# Nanobody replacements against an ABM domain-containing protein

Target, an ABM domain-containing protein from Verrucomicrobiota: MTTAKPVIVHAGLRVKDGAADEFIKLASSVVEETRKEPGCVRYQLLQDVFDRQTFYFFEEYADENAYQEHRTKPYMTAFRPERERLLDKYLGVRIMSERFIS

Starting nanobody, numbered sequentially along the chain: QVQLQESGGGLVQAGGSLRLSCAASGQTSNILRMGWFRQAPGKEREFVALILWLLGVPYYADSVQGRFTISRDNAETTVYLQMNSLKPEDTAVYYCAAREIYGRGKPDEFDYWGQGTQVTVSS

Modelled complex:
């Protein structure tokens, strides 16, 4: 039995002034649906304690296929234009794999 | 608190159509999803359809896919279920349900429920 290689994603963005509450509601719907995906290990919406317009998604998927399936979900397709509408700027996306040495 | 009121149930012949409505009132600004469940006598309540409120994404049970359409009117905080090509097995009490952002249940649970509306499909 081969060990799965989890895919870890950190994505940051800053929303427009006054858009934080609306963004939280939209993103919360995505969080709830994503957490139901069999291949989703973790999916968190995080908000900066001091800069309330700054948000991060911390995501983990069981493997590459699970990550790609997530990206094609209807709620992700619907979310992207709403995210763009509320977006001030992207803060970067990192797609990573854990380096395990045993 | 959110209150849900269903309407539009009734008696219809197989092959016919009905449109259910569910109006939400009260503190509705934090609703994340609304949907429909049904329960036939002697059976467990089963999922029919839901819509992600802000994103507009619908989901359907396999048994109604292609026959039922869920839609929303954000201005009225109302969800609709258009039921076409009805079959006798669609006979049930239909319940509207809503989940809010700060609900405490499991991800698939709903926080508010209507009283139900009877749909009866005869041959």
């Amino acid at each position: 039995m081969t060990t799965a290689k989890p895919v870890i994603v950190h994505a940051g963005l800053r929303v427009k002034d006054g858009a934080a509450d609306e963004f939280i509601k939209l993103a919360s719907s995505v969080v709830e649906e994503t957490r139901k995906e069999p291949g989703c290990v973790r999916y968190q919406l995080l908000q900066d304690v001091f800069d309330r317009q700054t948000f991060y998604f911390f995501e983990e998927y069981a493997d590459e296929n699970a990550y790609q399936e997530h990206r094609t979900k209807p709620y992700m397709t619907a979310f992207r234009p709403e995210r763009e509408r509320l977006l001030d700027k992207y803060l970067g996306v990192r797609i990573m794999s854990e380096r395990f040495i045993s | 608190q959110v209150q849900l009121q269903e309407s539009g149930g009734g008696l219809v012949q197989a092959g016919g159509s009905l449109r259910l409505s569910c109006a939400a009132s009260g503190q509705t600004s934090n609703i994340l999803r609304m949907g429909w469940f049904r329960q036939a006598p002697g059976k467990e309540r089963e999922f029919v359809a839901l819509i992600l409120w802000l994103l507009g994404v619908p989901y359907y049970a396999d048994s109604v896919q292609g026959r039922f359409t869920i839609s929303r009117d954000n201005a009225e905080t109302t969800v609709y279920l258009q039921m076409n090509s009805l079959k006798p097995e669609d006979t049930a009490v239909y319940y509207c349900a809503a989940r809010e952002i700060y609900g405490r249940g499991k991800p698939d649970e709903f926080d508010y429920w209507g009283q139900g509306t009877q749909v009866t499909v005869s041959s």

Nothing here is measured: all structures and effects on binding are a model's predictions.

## Mutant 1

Replacing L with F at position 55 (CDR2) and D with T at position 108 (CDR3) is predicted to impair binding. In the starting nanobody, L55 rests against the target's hydrophobic L26, A78 and F79, while D108 forms a salt bridge with target K36. Added bulk or lost charge could be responsible, but the mutant cannot be placed reliably.

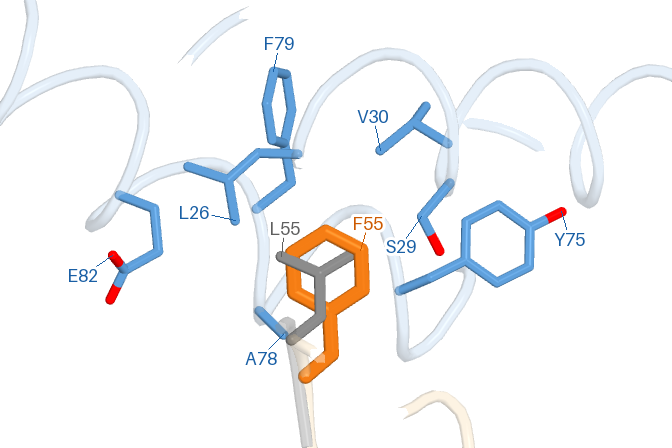
L to F at position 55 near target L26, A78 and F79, with the old side chain gray, the new orange and the target's residues blue. Here and below, any dashes link polar atoms that lie close in one sampled model; only those that persist from model to model count as bonds in the text.

## Mutant 2

With L to A at position 54 and V to I at position 57, both in CDR2, computed binding goes down sharply. L54 lies against target K25 and L26, and V57 against target P74 and Y75. Alanine offers less nonpolar surface and isoleucine needs more room, though the uncertain pose confirms neither explanation.

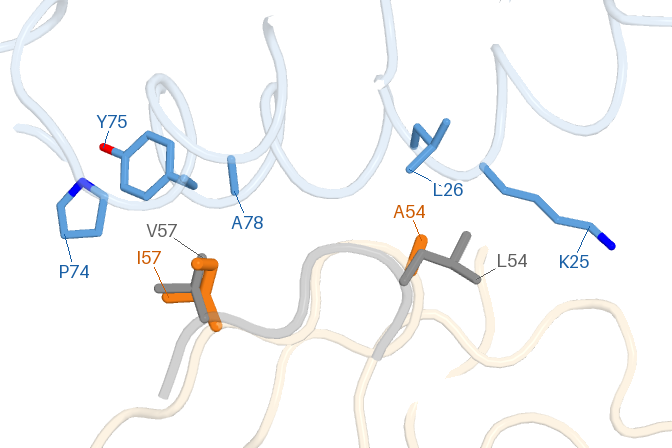
L to A at 54 and V to I at 57, with target K25, L26, P74 and Y75.

## Mutant 3

L to I at position 55, alone, ranks far lower, and no dependable pose emerges. Isoleucine is as large as leucine but branches nearer the backbone, so the target patch of L26, A78 and F79 appears to select for shape as well as hydrophobicity.

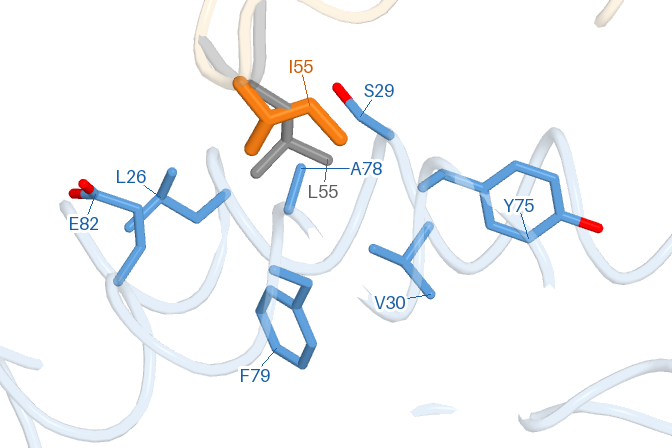
L to I at 55, with target L26, A78 and F79.

## Mutant 4

L to Q at position 52 and Y to Q at position 59, both in CDR2, are predicted to impair binding severely. L52 leans on target E33, and Y59 hydrogen-bonds to it. Flexible, polar glutamines may reproduce neither the packing nor tyrosine's reach, but the mutant's placement is unresolved.

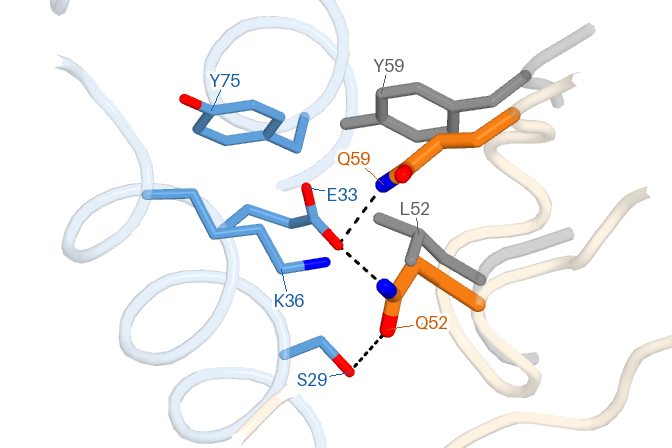
L to Q at 52 and Y to Q at 59, with target E33 and Y75.

## Mutant 5

Combining L to I at position 55 with Y to N at position 59 ranks far lower, again without a trustworthy pose. Asparagine may be too short to reach target E33, but I55 is already very costly alone, so this says little about position 59.

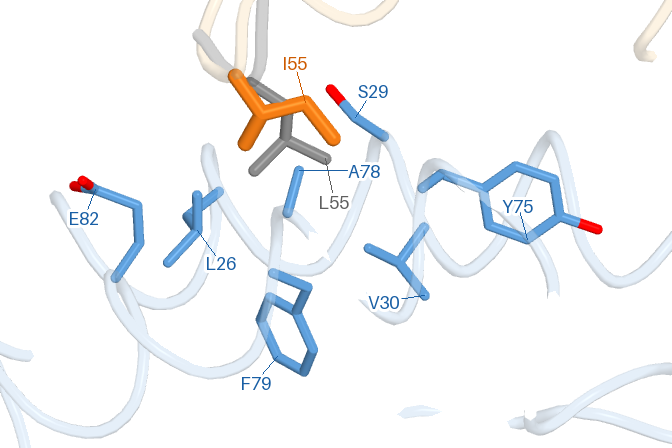
L to I at 55, with target L26, A78 and F79.

## Mutant 6

D to E at position 108 and D to Q at position 111, both in CDR3, leave computed binding about level. E108 keeps the charge but loses the salt bridge to target K36, suggesting that this bridge is dispensable. Position 111 makes no lasting target contact with either residue.

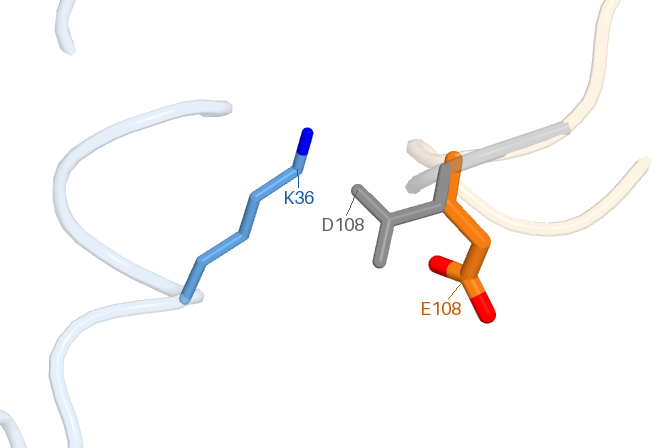
D to E at 108, with target K36.

## Mutant 7

Computed binding drops steeply with R to M at position 99 in CDR3. R99 forms a salt bridge with target E32, which the long but uncharged methionine cannot supply. The charge probably matters, although the mutant's pose is too uncertain to inspect.

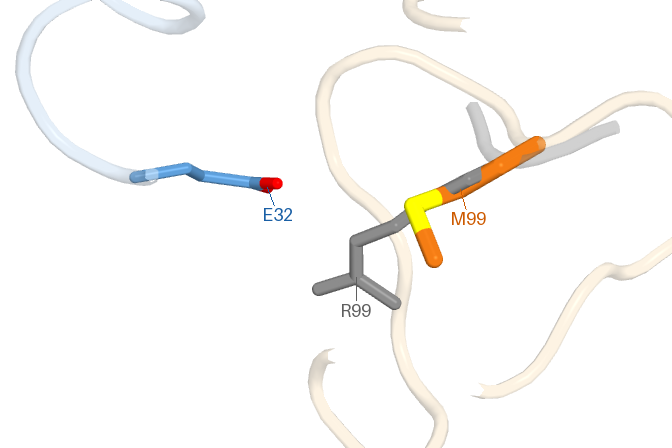
R to M at 99, with target E32.

## Mutant 8

L to I at position 52 with L to R at position 55 ranks far lower and yields no convincing pose. The first replacement reshapes a side chain beside target E33; the second brings charge to the hydrophobic patch around target F79. Either could be at fault.

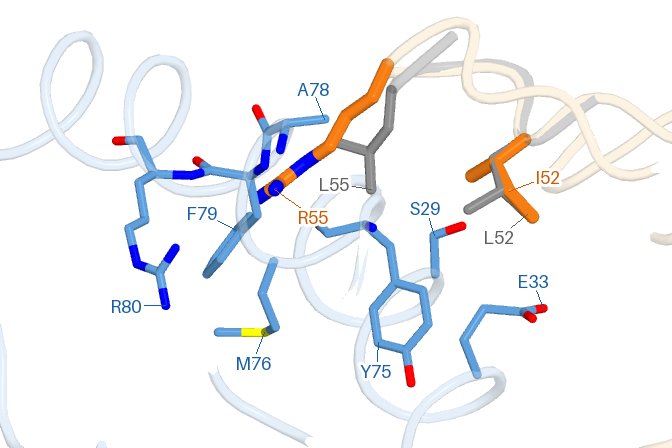
L to I at 52 and L to R at 55, laid onto the earlier design's pose, with target E33, A78 and F79.

## Mutant 9

W to M at position 53 in CDR2 is predicted to improve binding. Neither residue holds a steady contact with the target, so contacts do not explain the gain; a smaller side chain might let the loop settle differently. This mutant becomes the running best, carrying M53 forward.

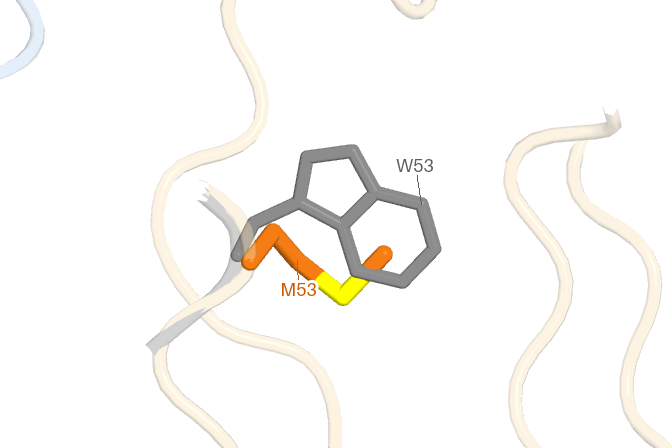
W to M at 53, with no target residue close enough to draw.

## Mutant 10

R to K at position 33 in CDR1, together with L to F at position 54, ranks higher than the running best. Like arginine, K33 pairs with target E32 while lying near the like-charged target K36. F54 still covers target K25 and L26, with a broader nonpolar face.

Nearby, binder L32 gains packing against target S29 and E32, and binder L55 against target S29, while binder N30 loses a hydrogen bond to target K25. Closer packing may explain the gain, which cannot be assigned to either replacement. Both enter the running best.

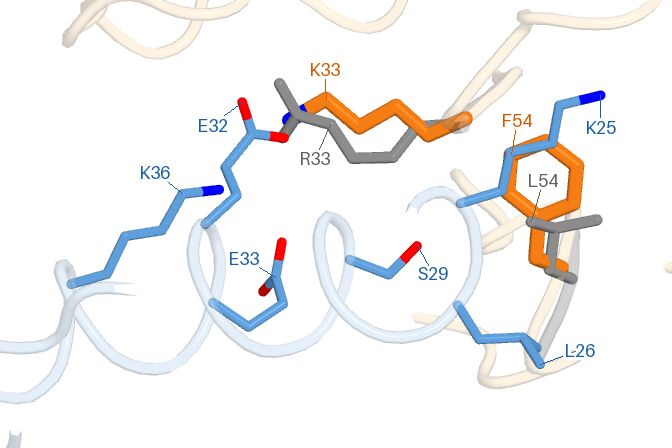
R to K at 33 and L to F at 54, with target K25, L26, E32 and K36.

## Mutant 11

R to G at position 104 in CDR3 ranks about the same. Neither residue engages the target steadily, which may be why removing a large, charged side chain matters so little. The running best keeps R104.

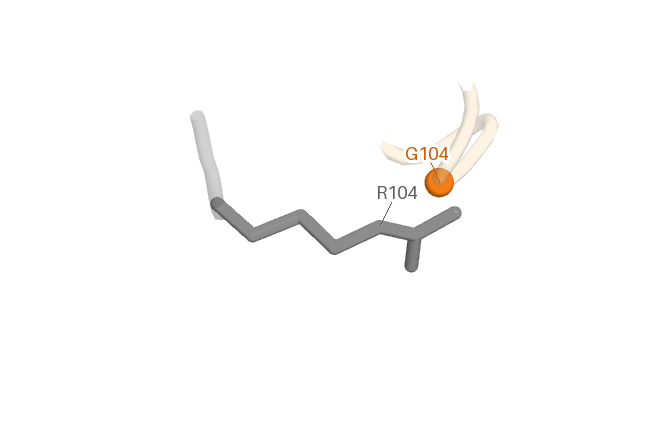
R to G at 104, with the old binder laid onto the new pose and no target residue close enough to draw.

## Mutant 12

Computed binding is essentially unchanged by G to A at position 103 in CDR3. The added methyl group finds no stable partner on the target, just as glycine finds none, and is not retained.

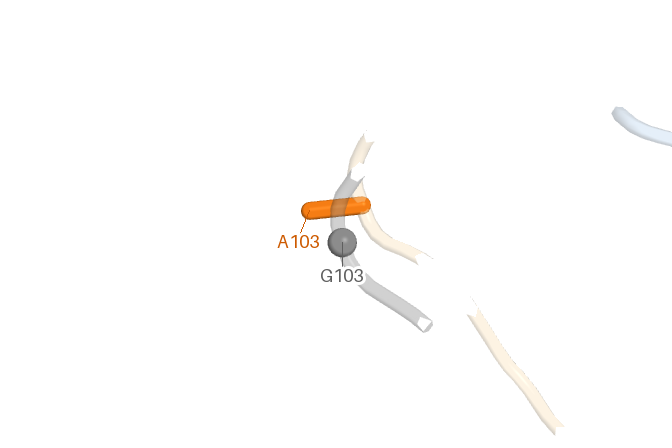
G to A at 103, with no target residue close enough to draw.

## Mutant 13

With Y to G at position 102 and D to Q at position 111, both in CDR3, computed binding goes up. Y102 has no persistent target contact, G102 only grazes target E32, and position 111 stays uninvolved. Elsewhere, binder P107 settles against target K36, and binder K33 loses its bridge to target E32, now pairing with E33.

Glycine may let the loop rearrange, but its effect is not isolated. Both replacements join the running best.

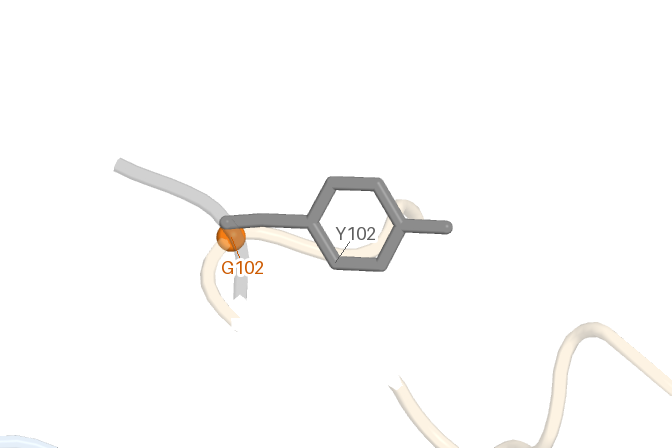
Y to G at 102, with no target residue close enough to draw.

## Mutant 14

K to R at position 33 and F to L at position 54, restoring the starting residues, rank far lower. R33 bridges to target E32 as well as E33, L54 still meets target K25 and L26, and binder N30 regains its hydrogen bond. However, binder L55, I101 and P107 lose their packing on target S29, S28 and K36, respectively. The added polar contacts apparently cannot repay the looser fit.

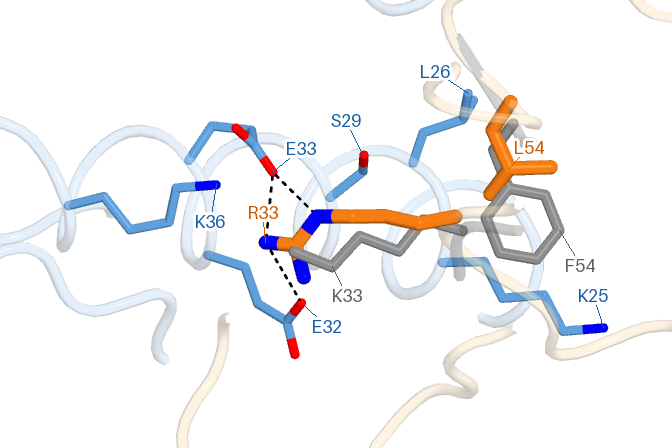
K to R at 33 and F to L at 54, with target K25, L26, E32 and E33.

## Mutant 15

L to V at position 52 with F to L at position 54 is predicted to impair binding greatly. Both smaller side chains keep their partners, and binder K33 regains target E32, but binder L32 loses its packing against target S28, S29 and E32. Together with mutant 14, this suggests that F54 supports the surrounding fit, though neither isolates it.

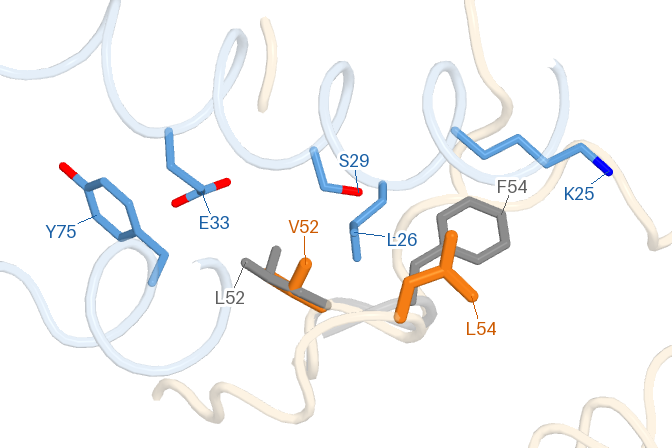
L to V at 52 and F to L at 54, with target K25, L26 and E33.

## Mutant 16

Computed binding goes down heavily with L to I at both position 32 (CDR1) and position 55. Whereas L32 sits snugly on target S28, S29 and E32, I32 merely brushes K25, S29 and E32. I55 trades target A78 and F79 for Y75, and binder I101 loses target K25. Branching near the backbone seems to fit these helical surfaces poorly.

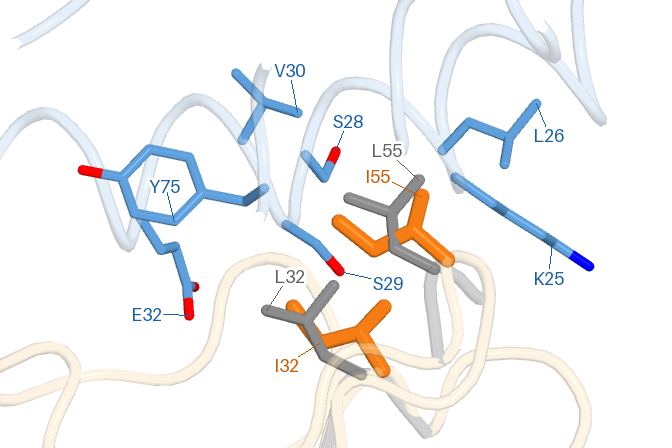
L to I at 32 and 55, with target L26, S28, S29, E32 and Y75.

## Mutant 17

L to F at position 32 with D to G at position 108 ranks far lower. F32 keeps target S29 and E32 but loses S28, G108 cannot bridge to target K36, and binder F54 loses target L26. Since mutant 6 tolerates losing that bridge, the ring is a plausible culprit, although glycine could also loosen CDR3.

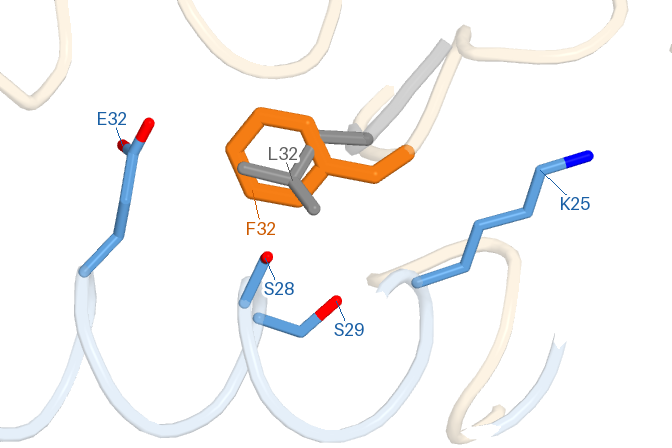
L to F at 32, with target S28, S29 and E32.

## Mutant 18

N to W at position 30 in CDR1 and D to E at position 108 make little difference to computed binding. N30 scarcely reaches target K25, whereas W30 spreads over D21, I24 and K25; E108 again forfeits the bridge to target K36. The effects may cancel, or both may be minor. Neither replacement is kept.

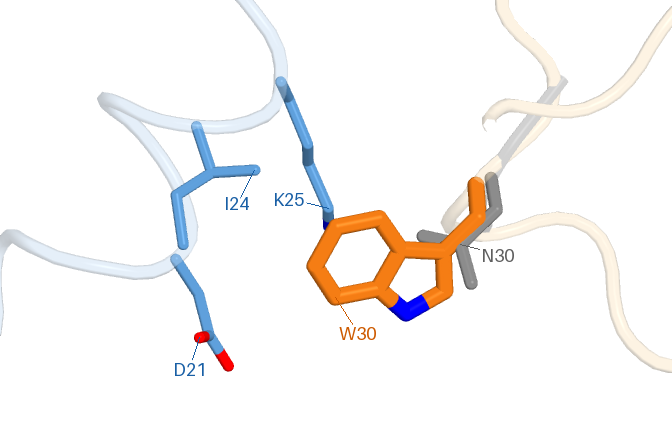
N to W at 30, with target D21, I24 and K25.

## Mutant 19

L to I at position 55, made alone on the running best, ranks lower. I55 retains target L26 and S29 but exchanges A78 and F79 for Y75. This supports the inference that leucine's shape is better at reaching that hydrophobic patch.

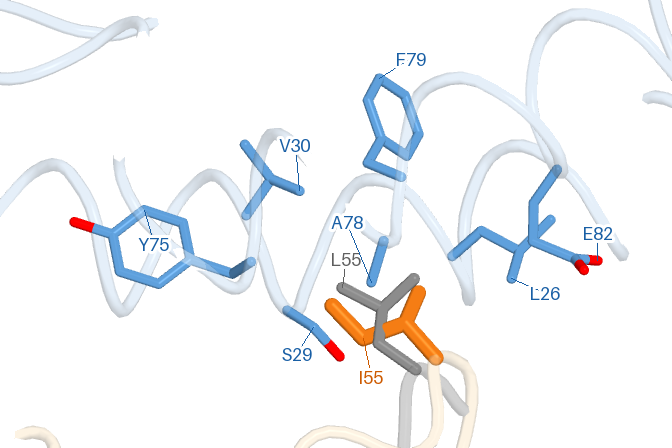
L to I at 55, with target L26, Y75, A78 and F79.

## The final design

Mutant 13 is the overall best, carrying K33, M53, F54, G102 and Q111. It ranks far higher than the start, and its predicted interface is moderately confident.

Final sequence: QVQLQESGGGLVQAGGSLRLSCAASGQTSNILKMGWFRQAPGKEREFVALILMFLGVPYYADSVQGRFTISRDNAETTVYLQMNSLKPEDTAVYYCAAREIGGRGKPDEFQYWGQGTQVTVSS

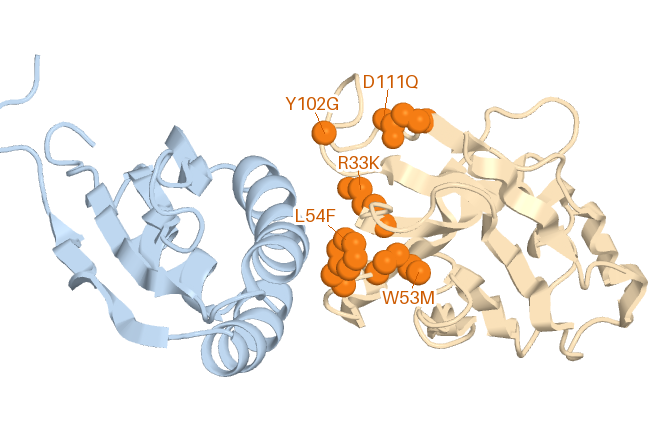
The final complex, with the target pale blue, the binder pale orange and side chains that differ from the start as orange spheres.

## What this target wants from a binder

The predictions favor closely fitted nonpolar side chains on the target's helices: L55 against L26, S29, A78 and F79; L32 against S28, S29 and E32; and F54 against K25 and L26. Binder L52, V57, I101 and P107 extend this packing, and the backbone of binder S29 hydrogen-bonds to target K25.

At the target's acidic E32 and E33, they favor positive charge and hydrogen-bond donors: R99 for E32, and K33 and Y59 for E33. The bridge from binder D108 to target K36 appears less important. Away from direct packing, they favor M53 and the pairing of G102 with Q111.

The clearest things to avoid are isoleucine at position 55 and losing the charge at position 99. Judging from combined replacements only, the predictions also disfavor smaller residues at 54, departures from leucine at 32, 52 or 55, and trading close packing for extra salt bridges.